Editing a minibinder against a bacterial protein-glutamate methylesterase

The binder covers a surface of bacterial protein-glutamate methylesterase where several strands lie between flanking helices and loops. The binder itself has 67 residues and meets this surface mainly with its first helix and third strand.

Target sequence: MSKIRVLSVDDSALMRQIMTEIINSHSDMEMVATAPDPLVARDLIKKFNPDVLTLDVEMPRMDGLDFLEKLMRLRPMPVVMSPR

Starting binder: PASPAFARALRAAIRRAVAENRGEPPEPGAPEVIRPLPGLPNAEPVEVETDGIRFRMAVYLPRRRRQ

Structure prediction before any mutation:
């Protein structure tokens, strides 16, 4: 089976590193990119076409919800929101 | 920082979301799907239990078609 290709969005560099270690610790998935904000995420999603996106449930400001709404209209894909 | 339980929960939620999006049956022991979080449409929250600790994660899936 092919690896699950994951992209994570989180404004914390430490959290992006932690998420990368979590994902890459198992052979059935890989972190193809991480993004610090929705604008970077949009470009990276186009470039890497990941299988799934992860978001922090409590991203600062409403940018996360607005991003999710636009994404699901324009480029629907599975999204996992994790709690802090 | 993430605990080992959180890491297992996150990976389980990811595997479940991808399997559901592909129309595949969930693996045994897959997280239970719970209701969407308020204010987030089309959400299928997933509850993952590891070492007696429950984590709630929201899984958003594209609709295959309207109705």
């Amino acid at each position: 089976m092919s690896k699950i290709r994951v992209l994570s969005v989180d404004d914390s560099a430490l959290m992006r590193q932690i998420m990368t270690e979590i994902i890459n610790s198992h052979s059935d998935m890989e972190m193809v990119a991480t993004a610090p904000d929705p604008l970077v995420a949009r470009d990276l999603i186009k470039k890497f076409n990941p299988d799934v996106l992860t978001l922090d449930v409590e991203m600062p400001r409403m940018d996360g919800l607005d991003f999710l709404e636009k994404l699901m209209r324009l480029r629907p894909m599975p999204v996992v929101m994790s709690p802090r | 920082p993430a605990s080992p339980a959180f890491a297992r929960a996150l990976r389980a939620a990811i595997r479940r979301a991808v399997a559901e999006n592909r129309g595949e049956p969930p693996e045994p022991g897959a997280p239970e799907v719970i209701r969407p979080l308020p204010g987030l449409p089309n959400a299928e929250p997933v509850e993952v239990e590891t070492d007696g600790i429950r984590f709630r994660m929201a899984v958003y899936l594209p609709r295959r078609r309207r109705q």

All structures and outcomes here are computed, not measured. Each step modifies the incumbent, the best design so far, and edits always refer to binder positions.

The first step, A13V+P45V, is expected to give a much stronger binder. In the helix, A13 only grazes target V80, whereas the larger valine rests against it. Position 45, in the second strand, has no lasting target contact before or after. Better hydrophobic packing is a plausible cause, but valine also suits a strand, so neither edit can claim the credit alone. Both enter the incumbent.

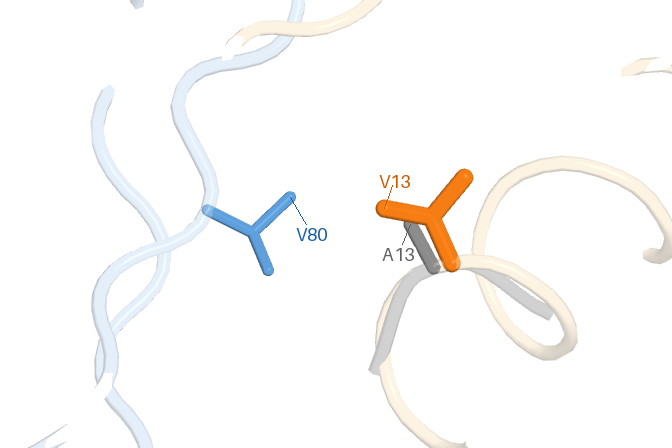
A13V beside target V80, with the old side chain gray, the new one orange and target residues blue. These views use one predicted model apiece and draw its polar contacts as dashes; the text counts only contacts that most of the models share.

R11V is expected to leave binding about the same. The helix arginine hydrogen-bonds to target S25 and the backbone of target I22, and lies against target H26 and M29. Valine keeps only that packing, which suggests that the hydrogen bonds add little overall. The incumbent stays.

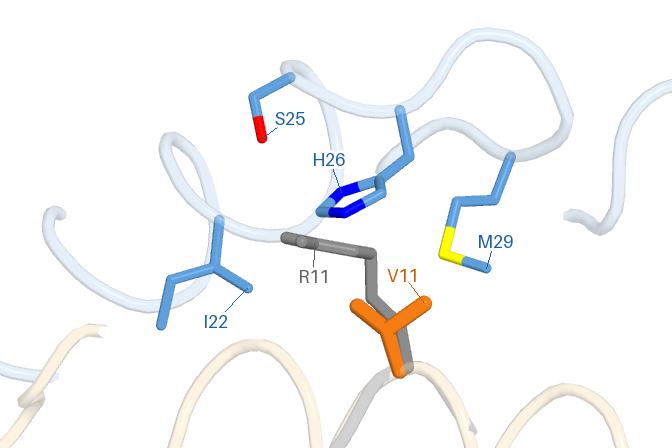
R11V with target I22, S25, H26 and M29.

With R15L+A17Y, both in the helix, no real change in binding is expected. Leucine gives up the salt bridge to target D28 and close contact with target M29, while tyrosine reaches target P78, which alanine hardly met. Binder R11 takes over the pairing with target D28, perhaps offsetting the loss. Neither edit is kept.

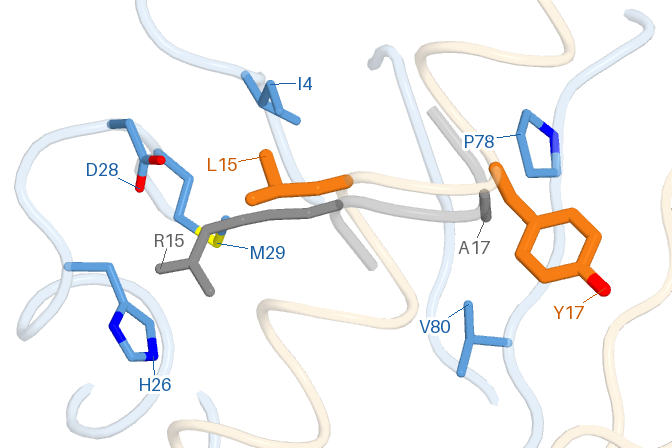
R15L+A17Y with target I4, H26, D28, M29, P78 and V80.

M57F+P62R is expected to be neutral. In the third strand, phenylalanine adds target V80 and P83 to methionine's contact with target S82. In the following loop, arginine trades proline's packing against target P76, M77 and P78 for target M72. A gain and a loss may cancel, or both may be small. The incumbent is unchanged.

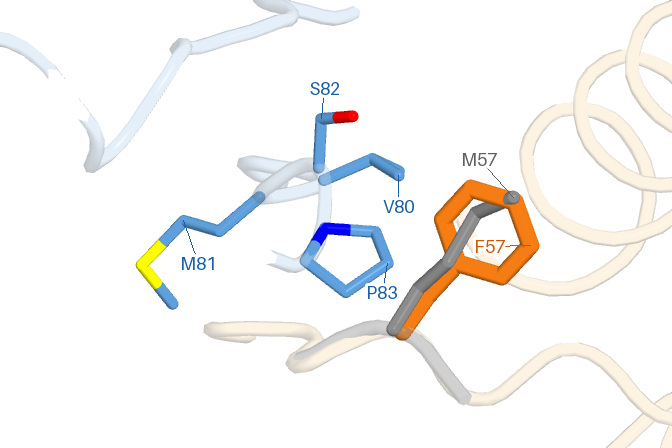
M57F beside target V80, M81, S82 and P83.

L10V is expected to neither help nor hurt. This helix leucine touches target M19 and I22, and the shorter valine holds on to I22 alone. A smaller hydrophobic side chain seems adequate here, but offers no advantage, so L10 remains.

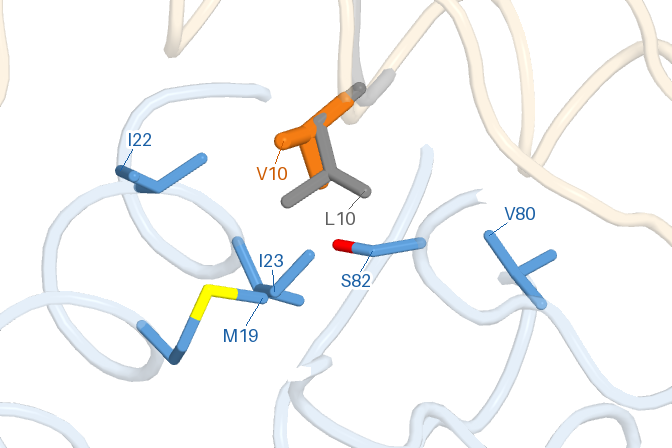
L10V among target M19, I22, I23, V80 and S82.

Next comes F6Y+V59L, which is expected to bind about as well as the incumbent. The helix tyrosine preserves phenylalanine's contact with target I22 and adds a hydrogen bond to target S82. Such a bond may do little more than replace one to water. Position 59, in the third strand, only skims the target with either side chain. The pair is set aside.

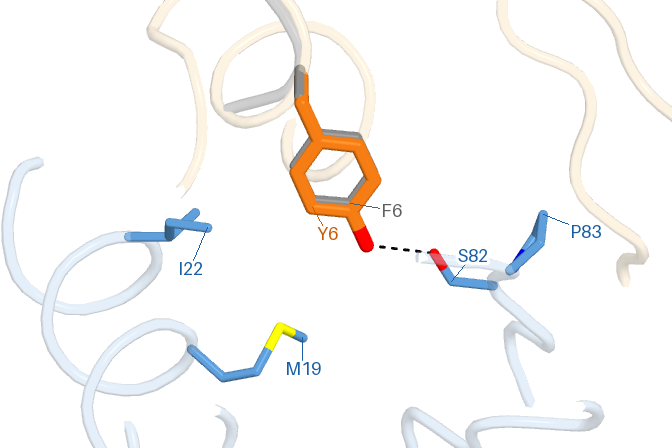
F6Y near target M19, I22, S82 and P83.

L10G+V13A is expected to make a weaker binder. Glycine loses leucine's contacts with target M19 and I22, and its flexibility tends to destabilize a helix. Alanine at 13 still meets target V80, though with less surface than valine offers. Thinning the helix's hydrophobic face is the likely cost, with each edit's share unknown. The incumbent keeps L10 and V13.

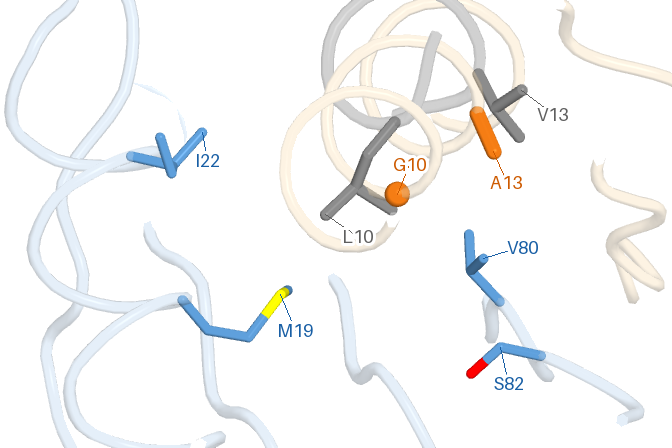
L10G+V13A with target M19, I22, V80 and S82.

R15P+A58L is expected to hurt. Proline touches target I4 and M29 but forfeits the salt bridge to target D28. In the third strand, leucine retains alanine's packing and backbone hydrogen bond with target M81. Since the variant carrying R15L tolerates losing that arginine, proline's disruption of the helix is a reasonable suspect, although extra bulk at 58 could also matter. Both edits are dropped.

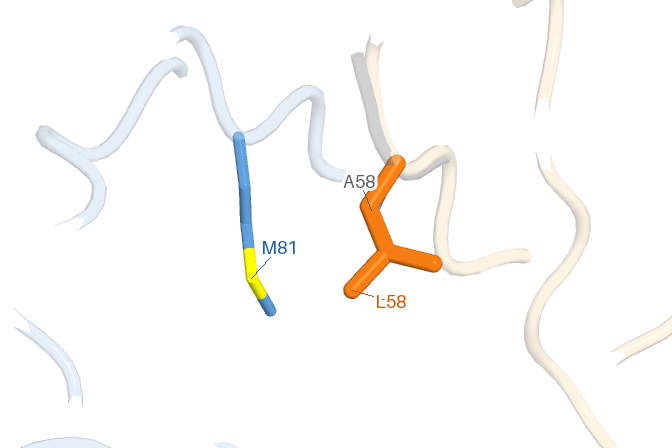
A58L beside target M81.

A2P+R11N is expected to help. In the N-terminal loop, proline adds target I18 to alanine's contact with target I22. Asparagine stays against target H26 and M29 and swaps arginine's hydrogen bonds for one to target D28, while binder A7 gains a backbone hydrogen bond to target H26. The benefit could come from wider packing by a stiffer loop, a better polar fit, or both. This variant becomes the incumbent.

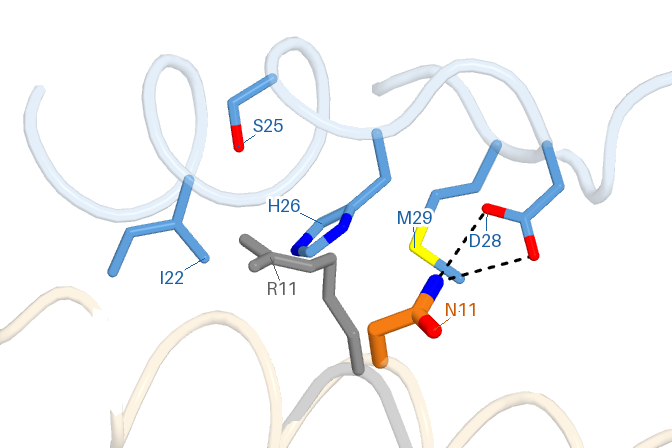
R11N with target I22, S25, H26, D28 and M29.

For P38S+M57F, weaker binding is expected. Phenylalanine again extends from target S82 to V80 and P83, but binder Y60 loses its packing against target V79. Loop position 38 makes no persistent target contact in either form. The contacts do not clearly explain the result, though removing a proline may loosen the loop. The incumbent stands.

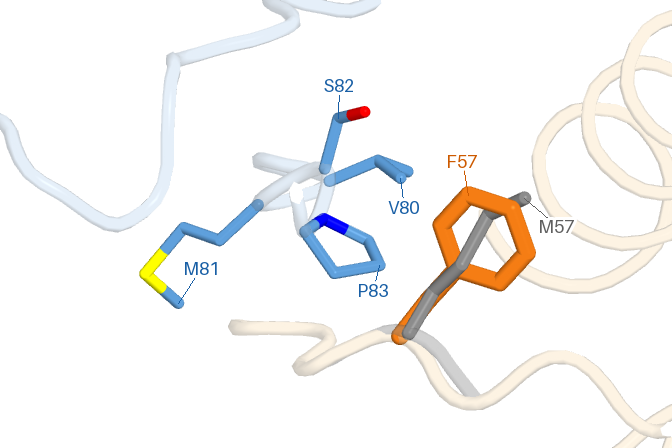
M57F with target V80, M81, S82 and P83.

A43S+P62I is expected to weaken binding. Serine in the second strand loses alanine's faint touch on target M81. At loop position 62, isoleucine keeps target P76 but exchanges target M77 for M72. Meanwhile binder L40 comes away from target L65, L68 and M81, and losing that hydrophobic cluster may be the real penalty. Neither edit is carried forward.

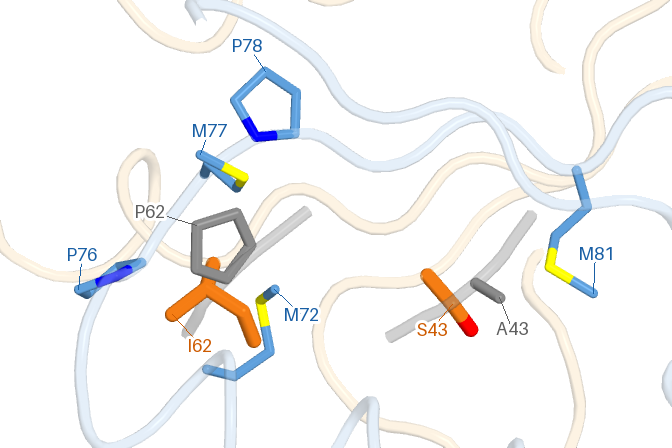
A43S+P62I with target M72, P76, M77, P78 and M81.

A7F is expected to be a weaker binder than the incumbent. The helix alanine sits against target I22 and makes a backbone hydrogen bond to target H26. Phenylalanine spreads across target M15, I18, M19 and I22, but that bond disappears, binder P2 shifts from target I18 and I22 to M15, and binder F6 leaves target I22. The ring appears to win its contacts by displacing its neighbors, so A7 stays.

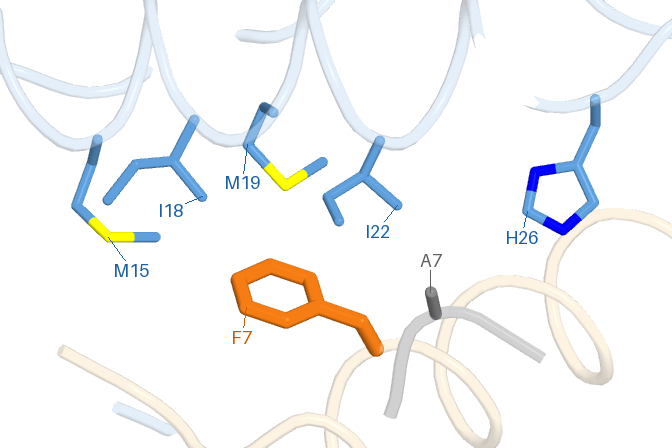
A7F among target M15, I18, M19, I22 and H26.

Y60P is expected to give a stronger binder. In the third strand, tyrosine lies against target L68, M72 and V79 and shares a backbone hydrogen bond with V79. Proline, which has no backbone NH to donate, instead nestles against target M72, P76, M77 and P78, and the pose shifts. Binder A58 now pairs with target V79, binder N42 and A43 reach target M72, and binder F6 reaches target P83, while binder L40 and M57 lose some contacts. The gain probably reflects this wider rearrangement as well as proline's own fit. Y60P joins the incumbent.

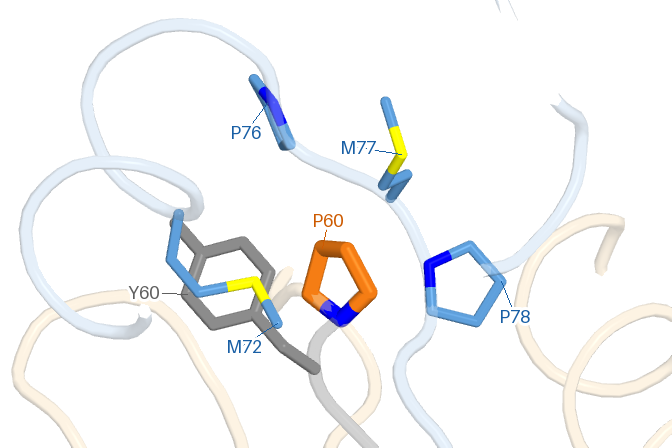
Y60P with target M72, P76, M77 and P78, the old binder laid onto the new pose.

A58R+P60Y is expected to hurt greatly. The strand returns to its earlier pairing: the backbone at 58 switches from target V79 to M81, and tyrosine bonds to target V79. Proline's contacts with target M72 and P76 to P78 give way to tyrosine's with target L68 and M81, and binder I14 loses target T54. Undoing the shifted arrangement likely explains part of the drop, and a charged arginine against hydrophobic target M81 may add to it. The pair is rejected.

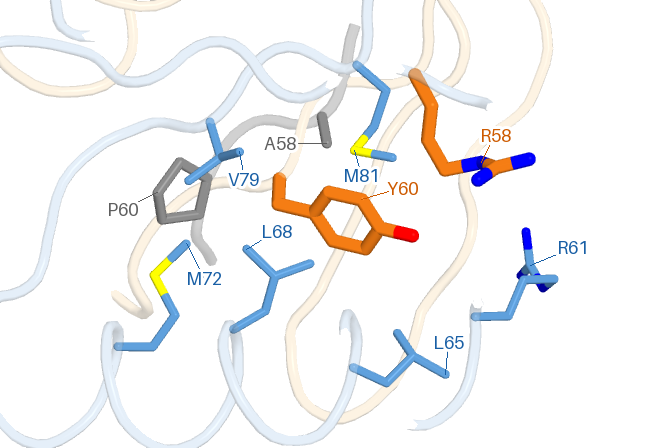
A58R+P60Y with target R61, L65, L68, M72, V79 and M81, the old binder laid onto the new pose.

N42M+M57Y is expected to lower affinity. Loop position 42 touches target M72 with either side chain. In the strand, tyrosine settles against target V80, which methionine only brushes, but binder I14 loses contact with target T54. The larger ring may disturb the helix's seating, although the two edits are not separated. The incumbent is retained.

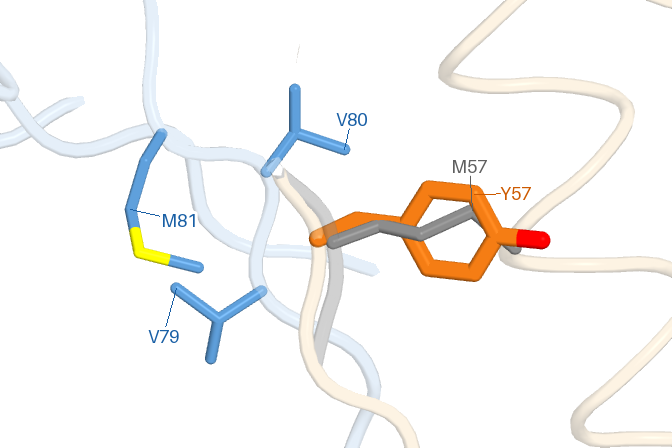
M57Y beside target V79, V80 and M81.

F55N+P60F is expected to yield a much weaker binder. Both edits lie in the third strand. The small, polar asparagine abandons the ring's packing against target S82 and P83. Phenylalanine at 60 gives up proline's contacts, touches target M81 and, like tyrosine, restores the earlier backbone pairing with target V79. Binder I14, L40 and N42 also lose contacts. Both the missing ring at 55 and the reverted pairing plausibly contribute, and neither edit is kept.

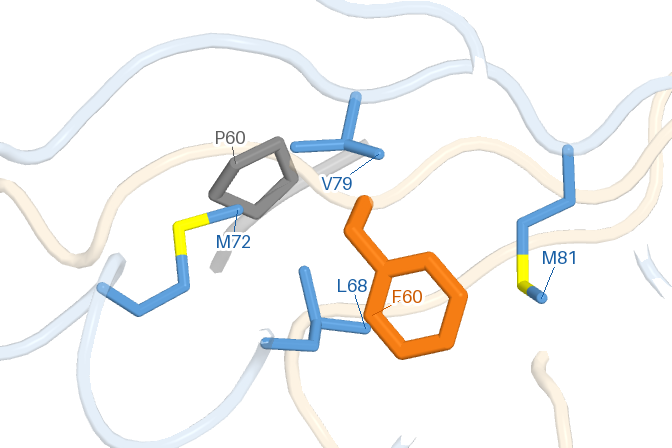
P60F with target L68, M72, V79 and M81, the old binder laid onto the new pose.

The best design overall carries A2P+R11N+A13V+P45V+Y60P. It is expected to be a much stronger binder than the start, and its interface is predicted with confidence.

Final binder: PPSPAFARALNAVIRRAVAENRGEPPEPGAPEVIRPLPGLPNAEVVEVETDGIRFRMAVPLPRRRRQ

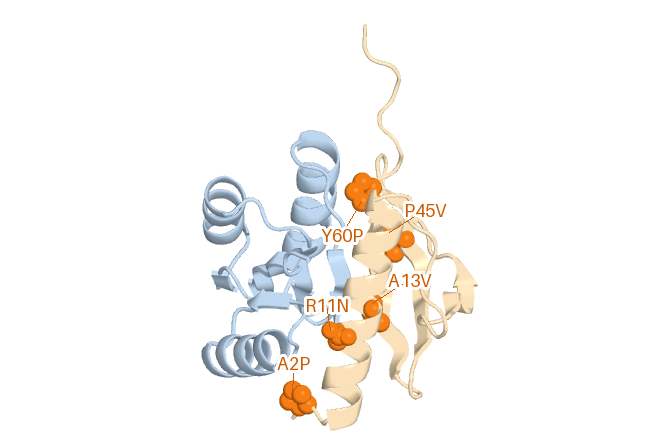
The whole final complex, with the target pale blue, the binder pale orange and side chains that differ from the start as orange spheres.

Against this target, the predictions favor a helix with a continuous hydrophobic face: binder F6 on target I22, S82 and P83, L10 on target M19, V13 on target V80, I14 on target M29 and T54, and V18 on target I4 and V52. Binder P2 extends that face, a small A7 leaves room for its neighbors, and N11 and R15 supply polar partners for target D28, though both positions tolerate a nonpolar substitute.

Along the strand, they favor backbone pairing of binder R56 and A58 with target M81 and V79, an aromatic F55 against target S82 and P83, and proline at 60 against target M72 and the P76 to P78 loop. They disfavor a bulky ring at 7 or an aromatic residue at 60. On the less direct evidence of paired edits, they also argue against glycine at 10, proline at 15, a small polar residue at 55 and large side chains at 58, and show no benefit from an aromatic at 57.